The target is Pseudomonas putida TtgW, an uncharacterized HTH-type transcriptional regulator.

Target sequence: MARKTAAEAKETRQRIIDAALEVFVAQGVPDATLDQIARKAGVTRGAVYWHFNGKLEVLQAVLASRQHPLELDFTPDLGIERSWEAVVVAMLDAVHSPQSKQFSEILIYQGLDESGLIHNRMVQASDRFLQYIR

Starting minibinder: SYLYDVKIILKILDALKSESPKVAKEVDELQKKSEEFAEYIEENGDVSDEEFKKYLLEAAEEMSKILRKFIKTRKEEAEQ

Predicted starting complex, target first:
């Protein structure tokens, strides 16, 4: 296999996303560049462009790649109260996590603007919660 | 910053109140406490891990009470 498989392409895409999170935290979103992301990921700039059309699409992928515990992915088997307890445990576990803190910094940067990206994310979380409790 | 965490809790509380007016009083109390905590975070730039843990444990306990009342209310309505 001289060419990347679908599984290998997915792994490369995820490496770019992980690197982007670190670069966005270190540089801030405005100052981050696709070149910095490519170098951090250990890939070519062409590989980044193969997966993403630009920095905004990379940022959107970073935001989509992580699920906040309160963005609830309940299972029907647990029931509401036990699912809530699991979310609380996940939030307590995340409090000291460097990766969770890095992600929260990106969310705060985007969540304080009125662009609607983080607003939509919060609306989707509340809609999932409503669907679960209904 | 923990501001996102508090804001998403506030959004979920809005949704719960709209779904069940019978828990509205309890939801209002937790919303007020959470709004005050969000303002505190905004004024201070962030809070310590321990300050957030304290808020989270208190908010989690109140949410558990709300969810138990919500479940009980829904069960009683289904039996009518």
């Amino acid at each position: 296999m001289a060419r990347k498989t679908a599984a290998e392409a997915k792994e490369t895409r995820q490496r770019i996303i992980d690197a982007a999170l670190e670069v966005f935290v270190a540089q801030g979103v405005p100052d981050a560049t696709l070149d910095q992301i490519a170098r951090k990921a250990g890939v070519t700039r062409g590989a980044v462009y193969w997966h993403f059309n630009g920095k905004l699409e990379v940022l959107q992928a970073v935001l989509a790649s992580r699920q906040h515990p309160l963005e609830l992915d309940f299972t029907p088997d647990l029931g509401i109260e036990r699912s809530w307890e699991a979310v609380v445990v996940a939030m307590l576990d995340a409090v000291h996590s460097p990766q969770s803190k890095q992600f929260s910094e990106i969310l705060i940067y985007q969540g304080l603007d009125e662009s609607g990206l983080i607003h939509n994310r919060m609306v989707q979380a509340s809609d999932r919660f409503l669907q679960y409790i209904r | 910053s923990y501001l996102y965490d508090v804001k998403i809790i506030l959004k979920i509380l809005d949704a719960l109140k709209s779904e069940s007016p019978k828990v509205a009083k309890e939801v209002d109390e937790l919303q007020k406490k959470s709004e005050e905590f969000a303002e505190y975070i905004e004024e201070n730039g962030d809070v310590s891990d321990e300050e957030f843990k304290k808020y989270l444990l208190e908010a989690a306990e109140e949410m558990s009470k709300i969810l138990r009342k919500f479940i009980k209310t829904r069960k009683e309505e289904a039996e009518q």

All structures and binding effects here were computed, and experiments would be needed to confirm them.

## Design 1

Tyr4Phe removed the hydroxyl from a binder tyrosine that hydrogen-bonded to target Glu71 and lay against His68, Leu107, Ile108, Ile118 and Met122. Predicted binding was weaker, so the starting design remained the template. No reliable pose emerged, but the hydrogen bond may have helped position helix 1.

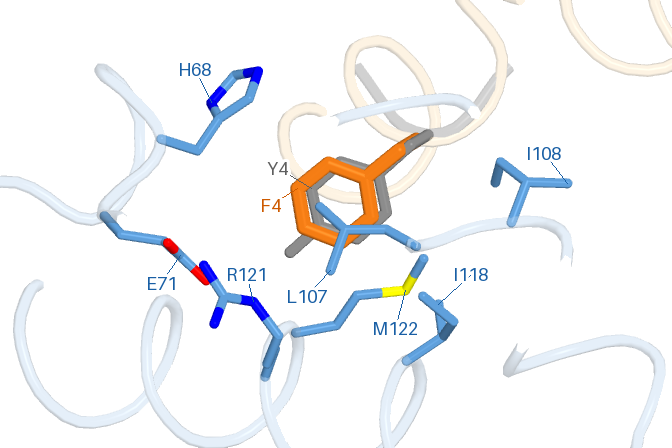
Tyr4Phe, with the old side chain gray, the new one orange, and target residues including His68, Glu71 and Met122 blue. Dashes in these pictures mark polar contacts in a single prediction; the text goes by what most predictions agree on, which may be fewer bonds.

## Design 2

Leu16Gly changed helix 1's contact with target Phe129, while Leu56Val and Ala60Leu changed helix 3's contacts with Met91 and Leu92, and Trp84 and Val88, respectively. Predicted binding was far weaker, and the binder could not be placed confidently. Lost packing or crowding at position 60 could be responsible.

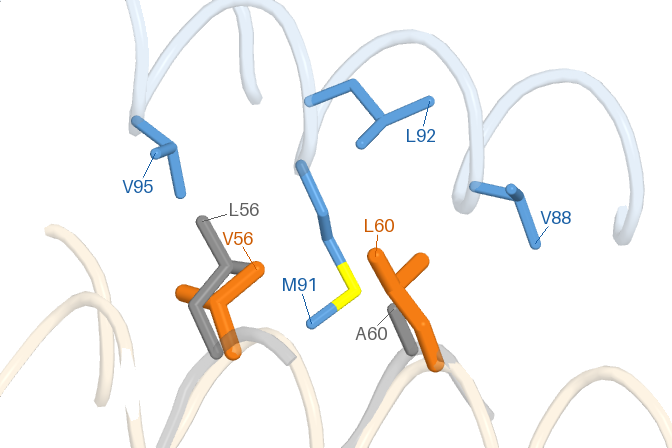
Ala60Leu and Leu56Val near target Val88, Met91 and Leu92, with the old binder overlaid on the new pose.

## Design 3

Ile8Glu replaced a side chain touching target Leu70, Glu71 and Ala125, alongside Ala60Ser beside target Trp84 and Glu29Lys outside the interface. Predicted binding hardly changed. The binder shifted, and its Glu8 hydrogen-bonded to target Ser126, perhaps offsetting the lost bond between binder Tyr4 and target Glu71.

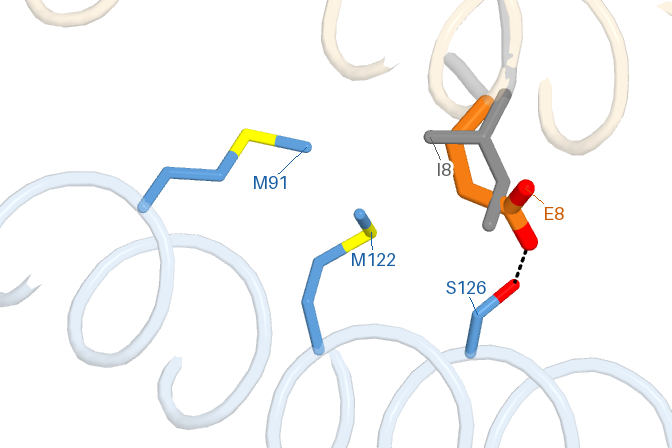
Ile8Glu near target Met122 and Ser126, with the old binder overlaid on the new pose.

## Design 4

Lys11Arg, Lys53Glu and Ser64Lys changed residues that respectively touched target Met122, hydrogen-bonded to His96 and grazed Trp84. Predicted binding was stronger, and this became the template. Arg11 added target Val123 and a hydrogen bond to Ser126, Glu53 kept the bond to target His96, and Lys64 formed a salt bridge with target Glu85. The new polar contacts plausibly helped, though no mutation was isolated.

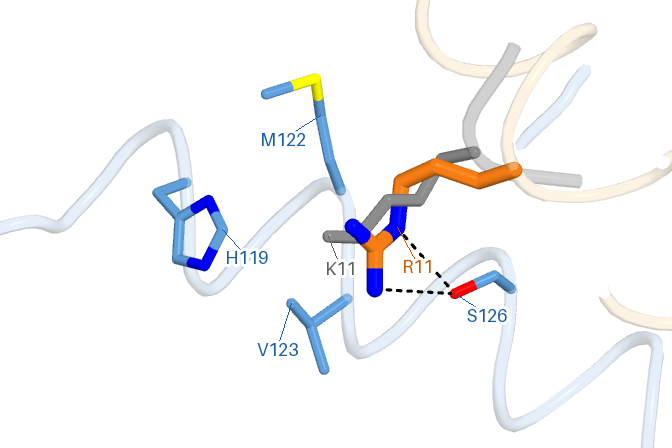
Lys11Arg beside target Met122, Val123 and Ser126.

## Design 5

Asp5Glu lengthened a helix 1 side chain that hydrogen-bonded to target His68 and touched Met91. Predicted binding matched the template's. Glu5 bonded to target Ser104 instead, apparently an even trade.

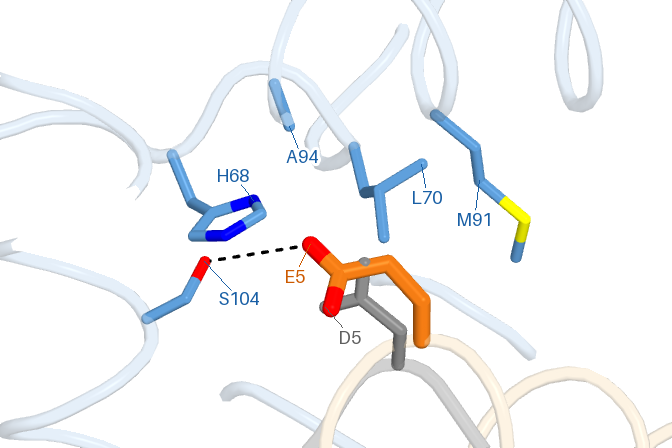
Asp5Glu among target His68, Met91 and Ser104.

## Design 6

Met63Phe, Lys64Tyr and Arg68Lys altered helix 3's contact with target Trp84 and its salt bridges to Glu85 and Glu81. Predicted binding was essentially unchanged. Both bridges disappeared, but Phe63 reached target Phe129 and Tyr64 hydrogen-bonded to target Glu81, possibly compensating.

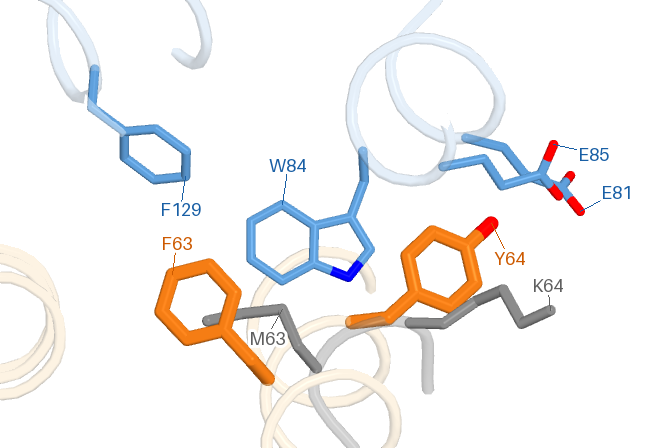
Lys64Tyr and Met63Phe with target Glu81, Trp84 and Phe129.

## Design 7

Ala60Ser, Lys64Leu and Ile71Val changed residues contacting target Trp84, Glu85 and Ile80, respectively. There was little change in predicted binding. Ser60 preserved alanine's contacts, Val71 only brushed target Ile80, and Leu64 lay against target Glu81, Trp84 and Glu85. That packing may have made up for lost salt bridges.

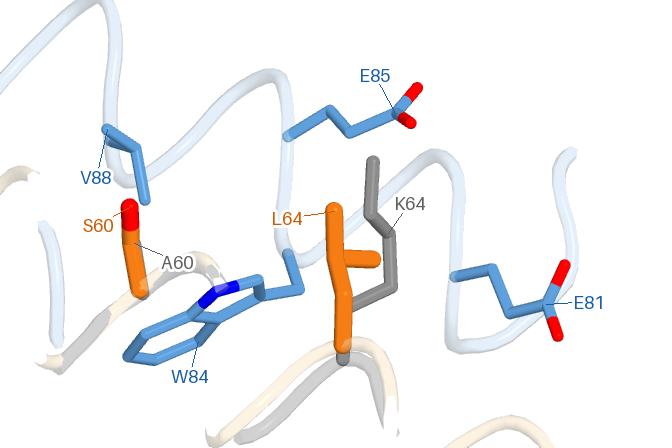
Lys64Leu and Ala60Ser with target Trp84, Glu85 and Val88.

## Design 8

Ser1Arg, Ala60Leu and Arg74Phe replaced residues that respectively touched target Ile108, sat against Trp84 and Val88, and hydrogen-bonded to the Ile133 backbone. Binding was predicted to be far weaker, with no dependable pose. Both designs carrying Leu60 fared this way, suggesting too little room there, although neither tested it alone.

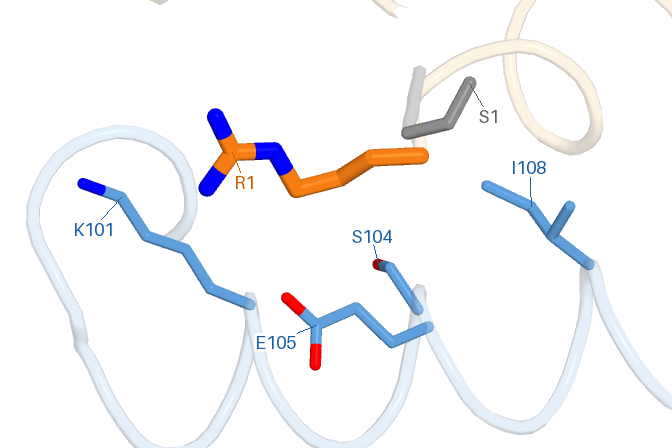
Ser1Arg near target Lys101, Glu105 and Ile108.

## Design 9

Ser1Tyr, Leu16Thr and Arg68His altered contacts with target Ile108 and Phe129 and the salt bridge to Glu81. Predicted binding weakened. Tyr1 met target Lys101 and Glu105, Thr16 scarcely reached target Phe129, and the new histidine hydrogen-bonded to target Glu81. Reduced hydrophobic packing and charge pairing may both have contributed.

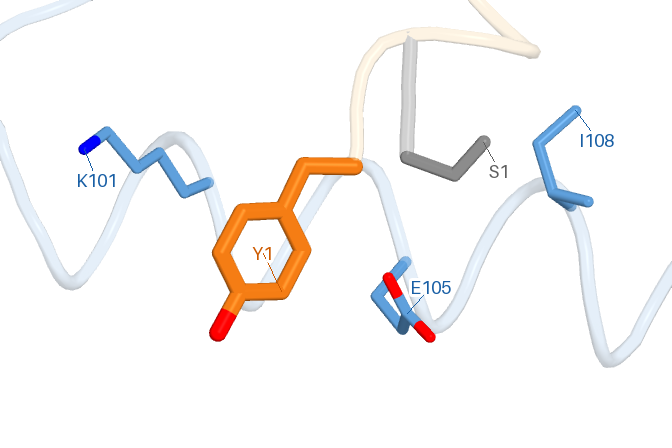
Ser1Tyr beside target Lys101, Glu105 and Ile108.

## Design 10

Arg11Glu and Arg68Glu reversed the charges of residues bonded to target Ser126 and Glu81, while Met63Leu changed a neighbour of target Trp84. The result was weaker predicted binding. Leu63 kept its contact, but Glu11 lost the hydrogen bond and Glu68 sat beside target Glu81, where like charges probably repelled.

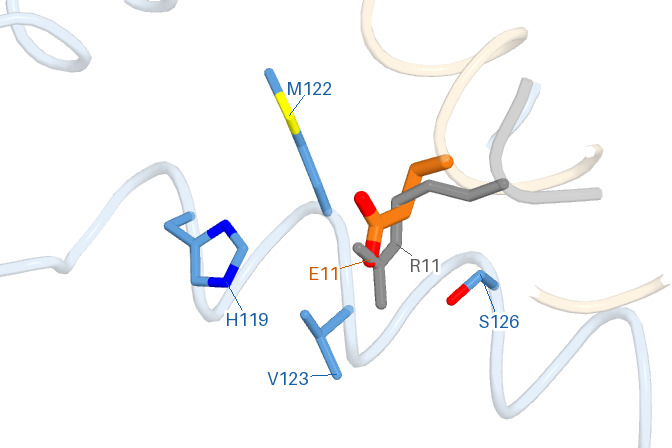
Arg11Glu with target Met122, Val123 and Ser126.

## Design 11

Asp5His replaced the aspartate hydrogen-bonded to target His68. Predicted binding stayed about level. His5 touched target Met91 without making that bond, suggesting it was dispensable.

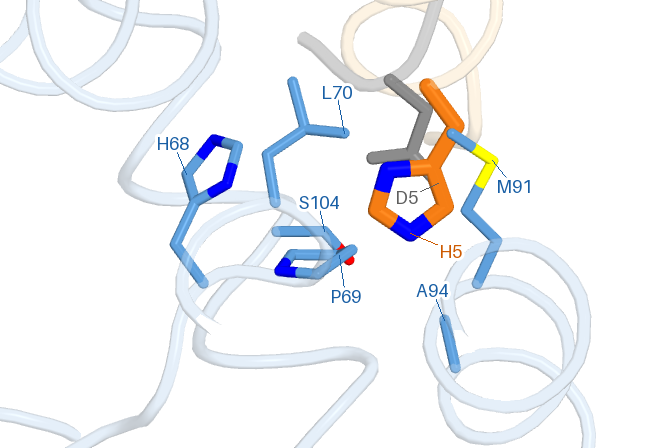
Asp5His near target His68, Leu70 and Met91.

## Design 12

Ala15Val enlarged a residue facing target Phe129 and Leu130, while Glu19Asp and Arg68Leu changed the salt-bridge partners of target Arg134 and Glu81. Predicted binding was comparable to the template's. Val15 touched target Ser126 and Leu130, and Asp19 kept its bridge. Leu68 made little contact, so the bridge to target Glu81 seemed inessential.

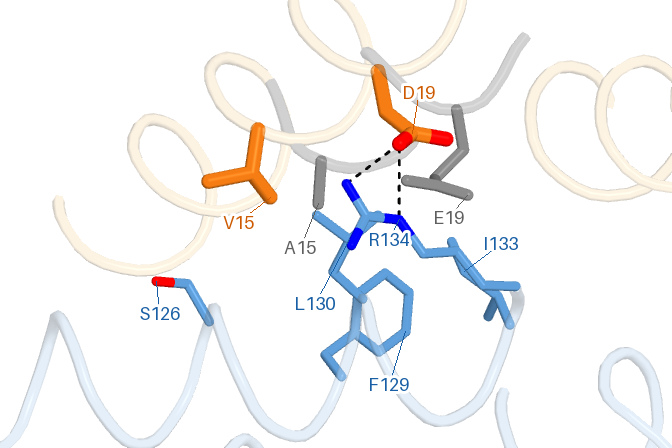
Glu19Asp and Ala15Val with target Ser126, Leu130 and Arg134.

## Design 13

Tyr4Phe removed the hydroxyl bonded to target Glu71, Ile8Phe enlarged a residue touching target Leu70 and Met122, and Ser18Glu replaced one grazing target Leu130. Predicted binding was slightly stronger, and all three entered the template.

Phe8 reached across target Leu70, Val87, Met91, Ala125, Ser126 and Phe129. Phe4 lay against target His68, Leu70 and Met122, while Glu18 only skimmed target Arg134. Filling the largely hydrophobic patch around Phe8 may have outweighed the cost that Tyr4Phe had shown alone.

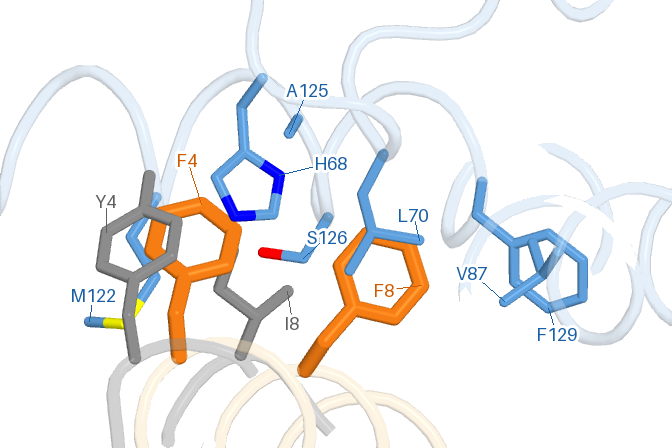
Tyr4Phe and Ile8Phe among target Leu70, Val87, Met122 and Phe129.

## Design 14

Asp5Ile and Met63Phe changed residues touching target Leu70 and Met91, and Trp84, respectively. Arg11Glu replaced an arginine now bonded to both Ser126 and Asp127 of the target. Predicted binding became far weaker. With no trustworthy pose the cause was uncertain, though repulsion between binder Glu11 and target Asp127 was plausible.

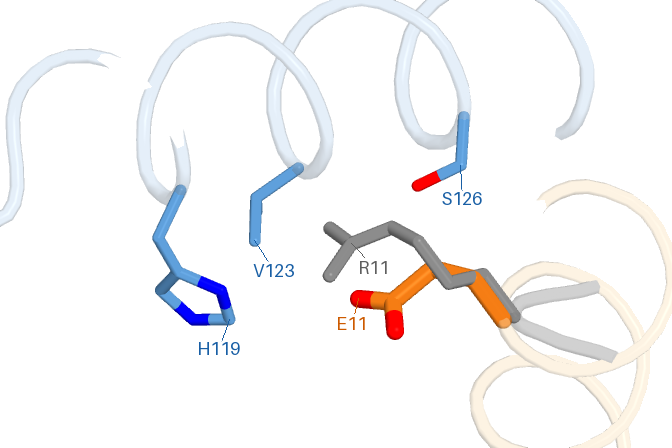
Arg11Glu near target Val123 and Ser126, with the old binder overlaid on the new pose.

## Design 15

Phe8Val removed the ring from the hydrophobic patch, Glu53Lys reversed a charge beside target Leu92, and Lys64Leu replaced a residue now just brushing target Trp84. Predicted binding was much weaker. Val8 no longer reached target Val87, Met91 or Phe129, whereas Lys53 kept its contact and Leu64 gained packing. An underfilled patch seemed the likeliest cause, though the charge changes could also have mattered.

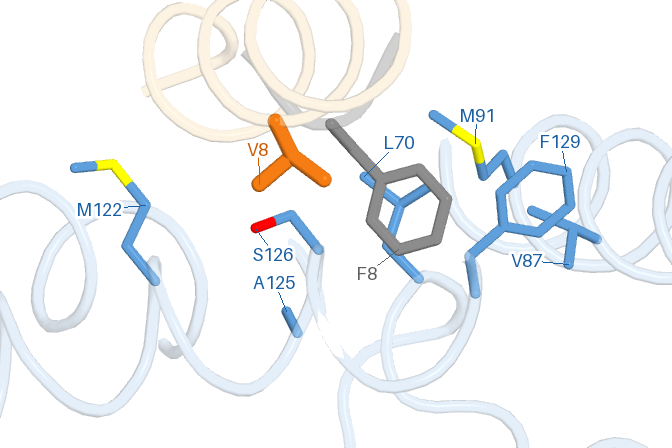
Phe8Val with target Leu70, Val87, Met91 and Phe129.

## Design 16

Asp5Tyr changed the residue beside target Leu70 and Met91, while Asp14Glu and Glu29Lys changed positions without lasting target contacts. Predicted binding barely moved. Tyr5 added target Ala94, apparently to little effect at this tolerant position.

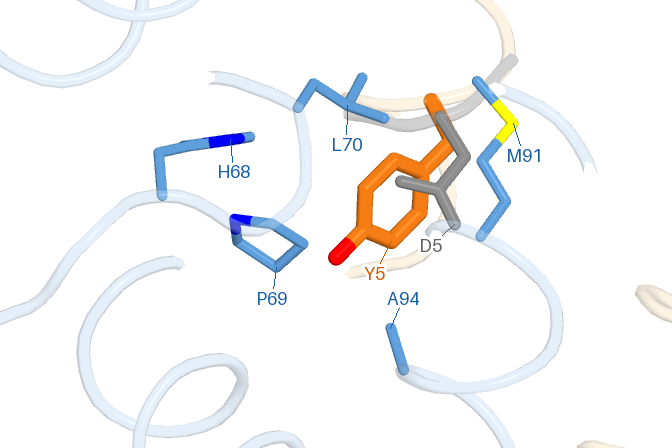
Asp5Tyr beside target Leu70, Met91 and Ala94.

## Design 17

Ala60Ser alone added a hydroxyl to a residue that touched target Val88 and hydrogen-bonded through its backbone to Trp84. Predicted binding was stronger, making this the template. Ser60 retained both interactions and also nestled against target Trp84, suggesting a snugger fit. Designs 3 and 7 had carried it without net gain, so its benefit probably depended on the surrounding sequence.

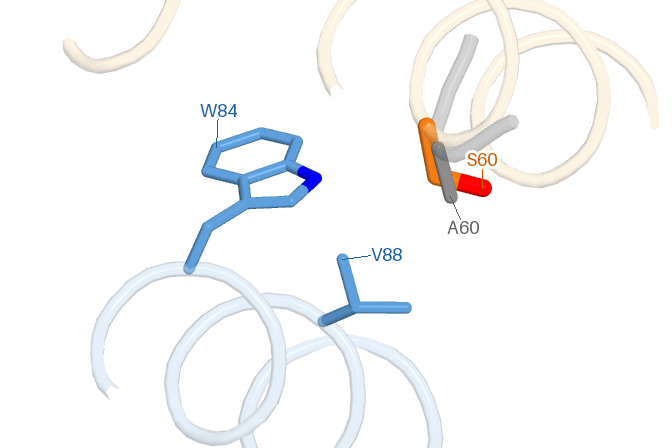
Ala60Ser with target Trp84 and Val88.

## Design 18

Phe4Asn, Lys7Trp and Arg11Tyr replaced helix 1 residues that all touched target Met122, with the arginine also bonding to Val123, Ser126 and Asp127. Far weaker binding was predicted. Asn4 and Trp7 made no persistent contacts, and Tyr11 touched only target Leu130. Losing aromatic packing and polar bonds together probably loosened the helix.

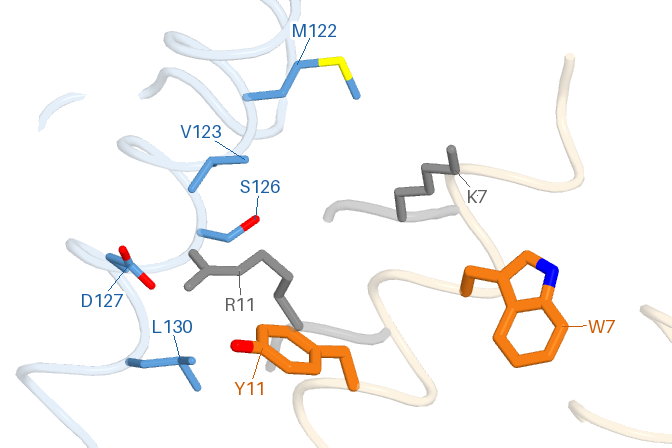
Arg11Tyr and Lys7Trp near target Met122, Asp127 and Leu130.

## What the predictions favor

Design 17 was best overall, carrying Tyr4Phe, Ile8Phe, Lys11Arg, Ser18Glu, Lys53Glu, Ala60Ser and Ser64Lys. Its predicted binding was far stronger than the starting design's, with moderate confidence in the interface.

Final sequence: SYLFDVKFILRILDALKEESPKVAKEVDELQKKSEEFAEYIEENGDVSDEEFEKYLLEASEEMKKILRKFIKTRKEEAEQ

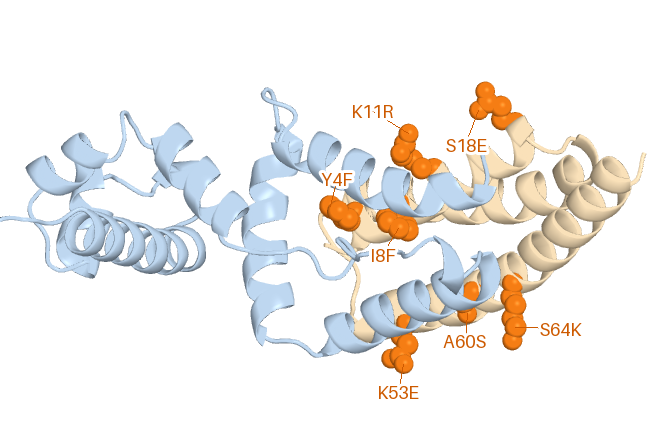
The final complex, with the target pale blue, the binder pale orange and the mutated side chains as orange spheres.

The predictions favor two binder helices covering a hydrophobic surface, with polar contacts around it. On helix 1, they favor an aromatic residue at position 4 against target Met122, phenylalanine at 8 reaching target Val87, and arginine at 11 bonding to target Ser126 and Asp127. These preferences come mostly from combined mutations.

On helix 3, they favor a small residue at 60, preferably serine in the final context, against target Trp84 and Val88. Around it, hydrophobic side chains at 52, 56, 57, 63 and 67 cover the target helix from Ile80 to Val95. Binder positions 5 and 64 appear more permissive.

The predictions argue against leucine at binder position 60, acids at 11 or 68 near the target's carboxylates, and shrinking the hydrophobic side chains at 8 or 16.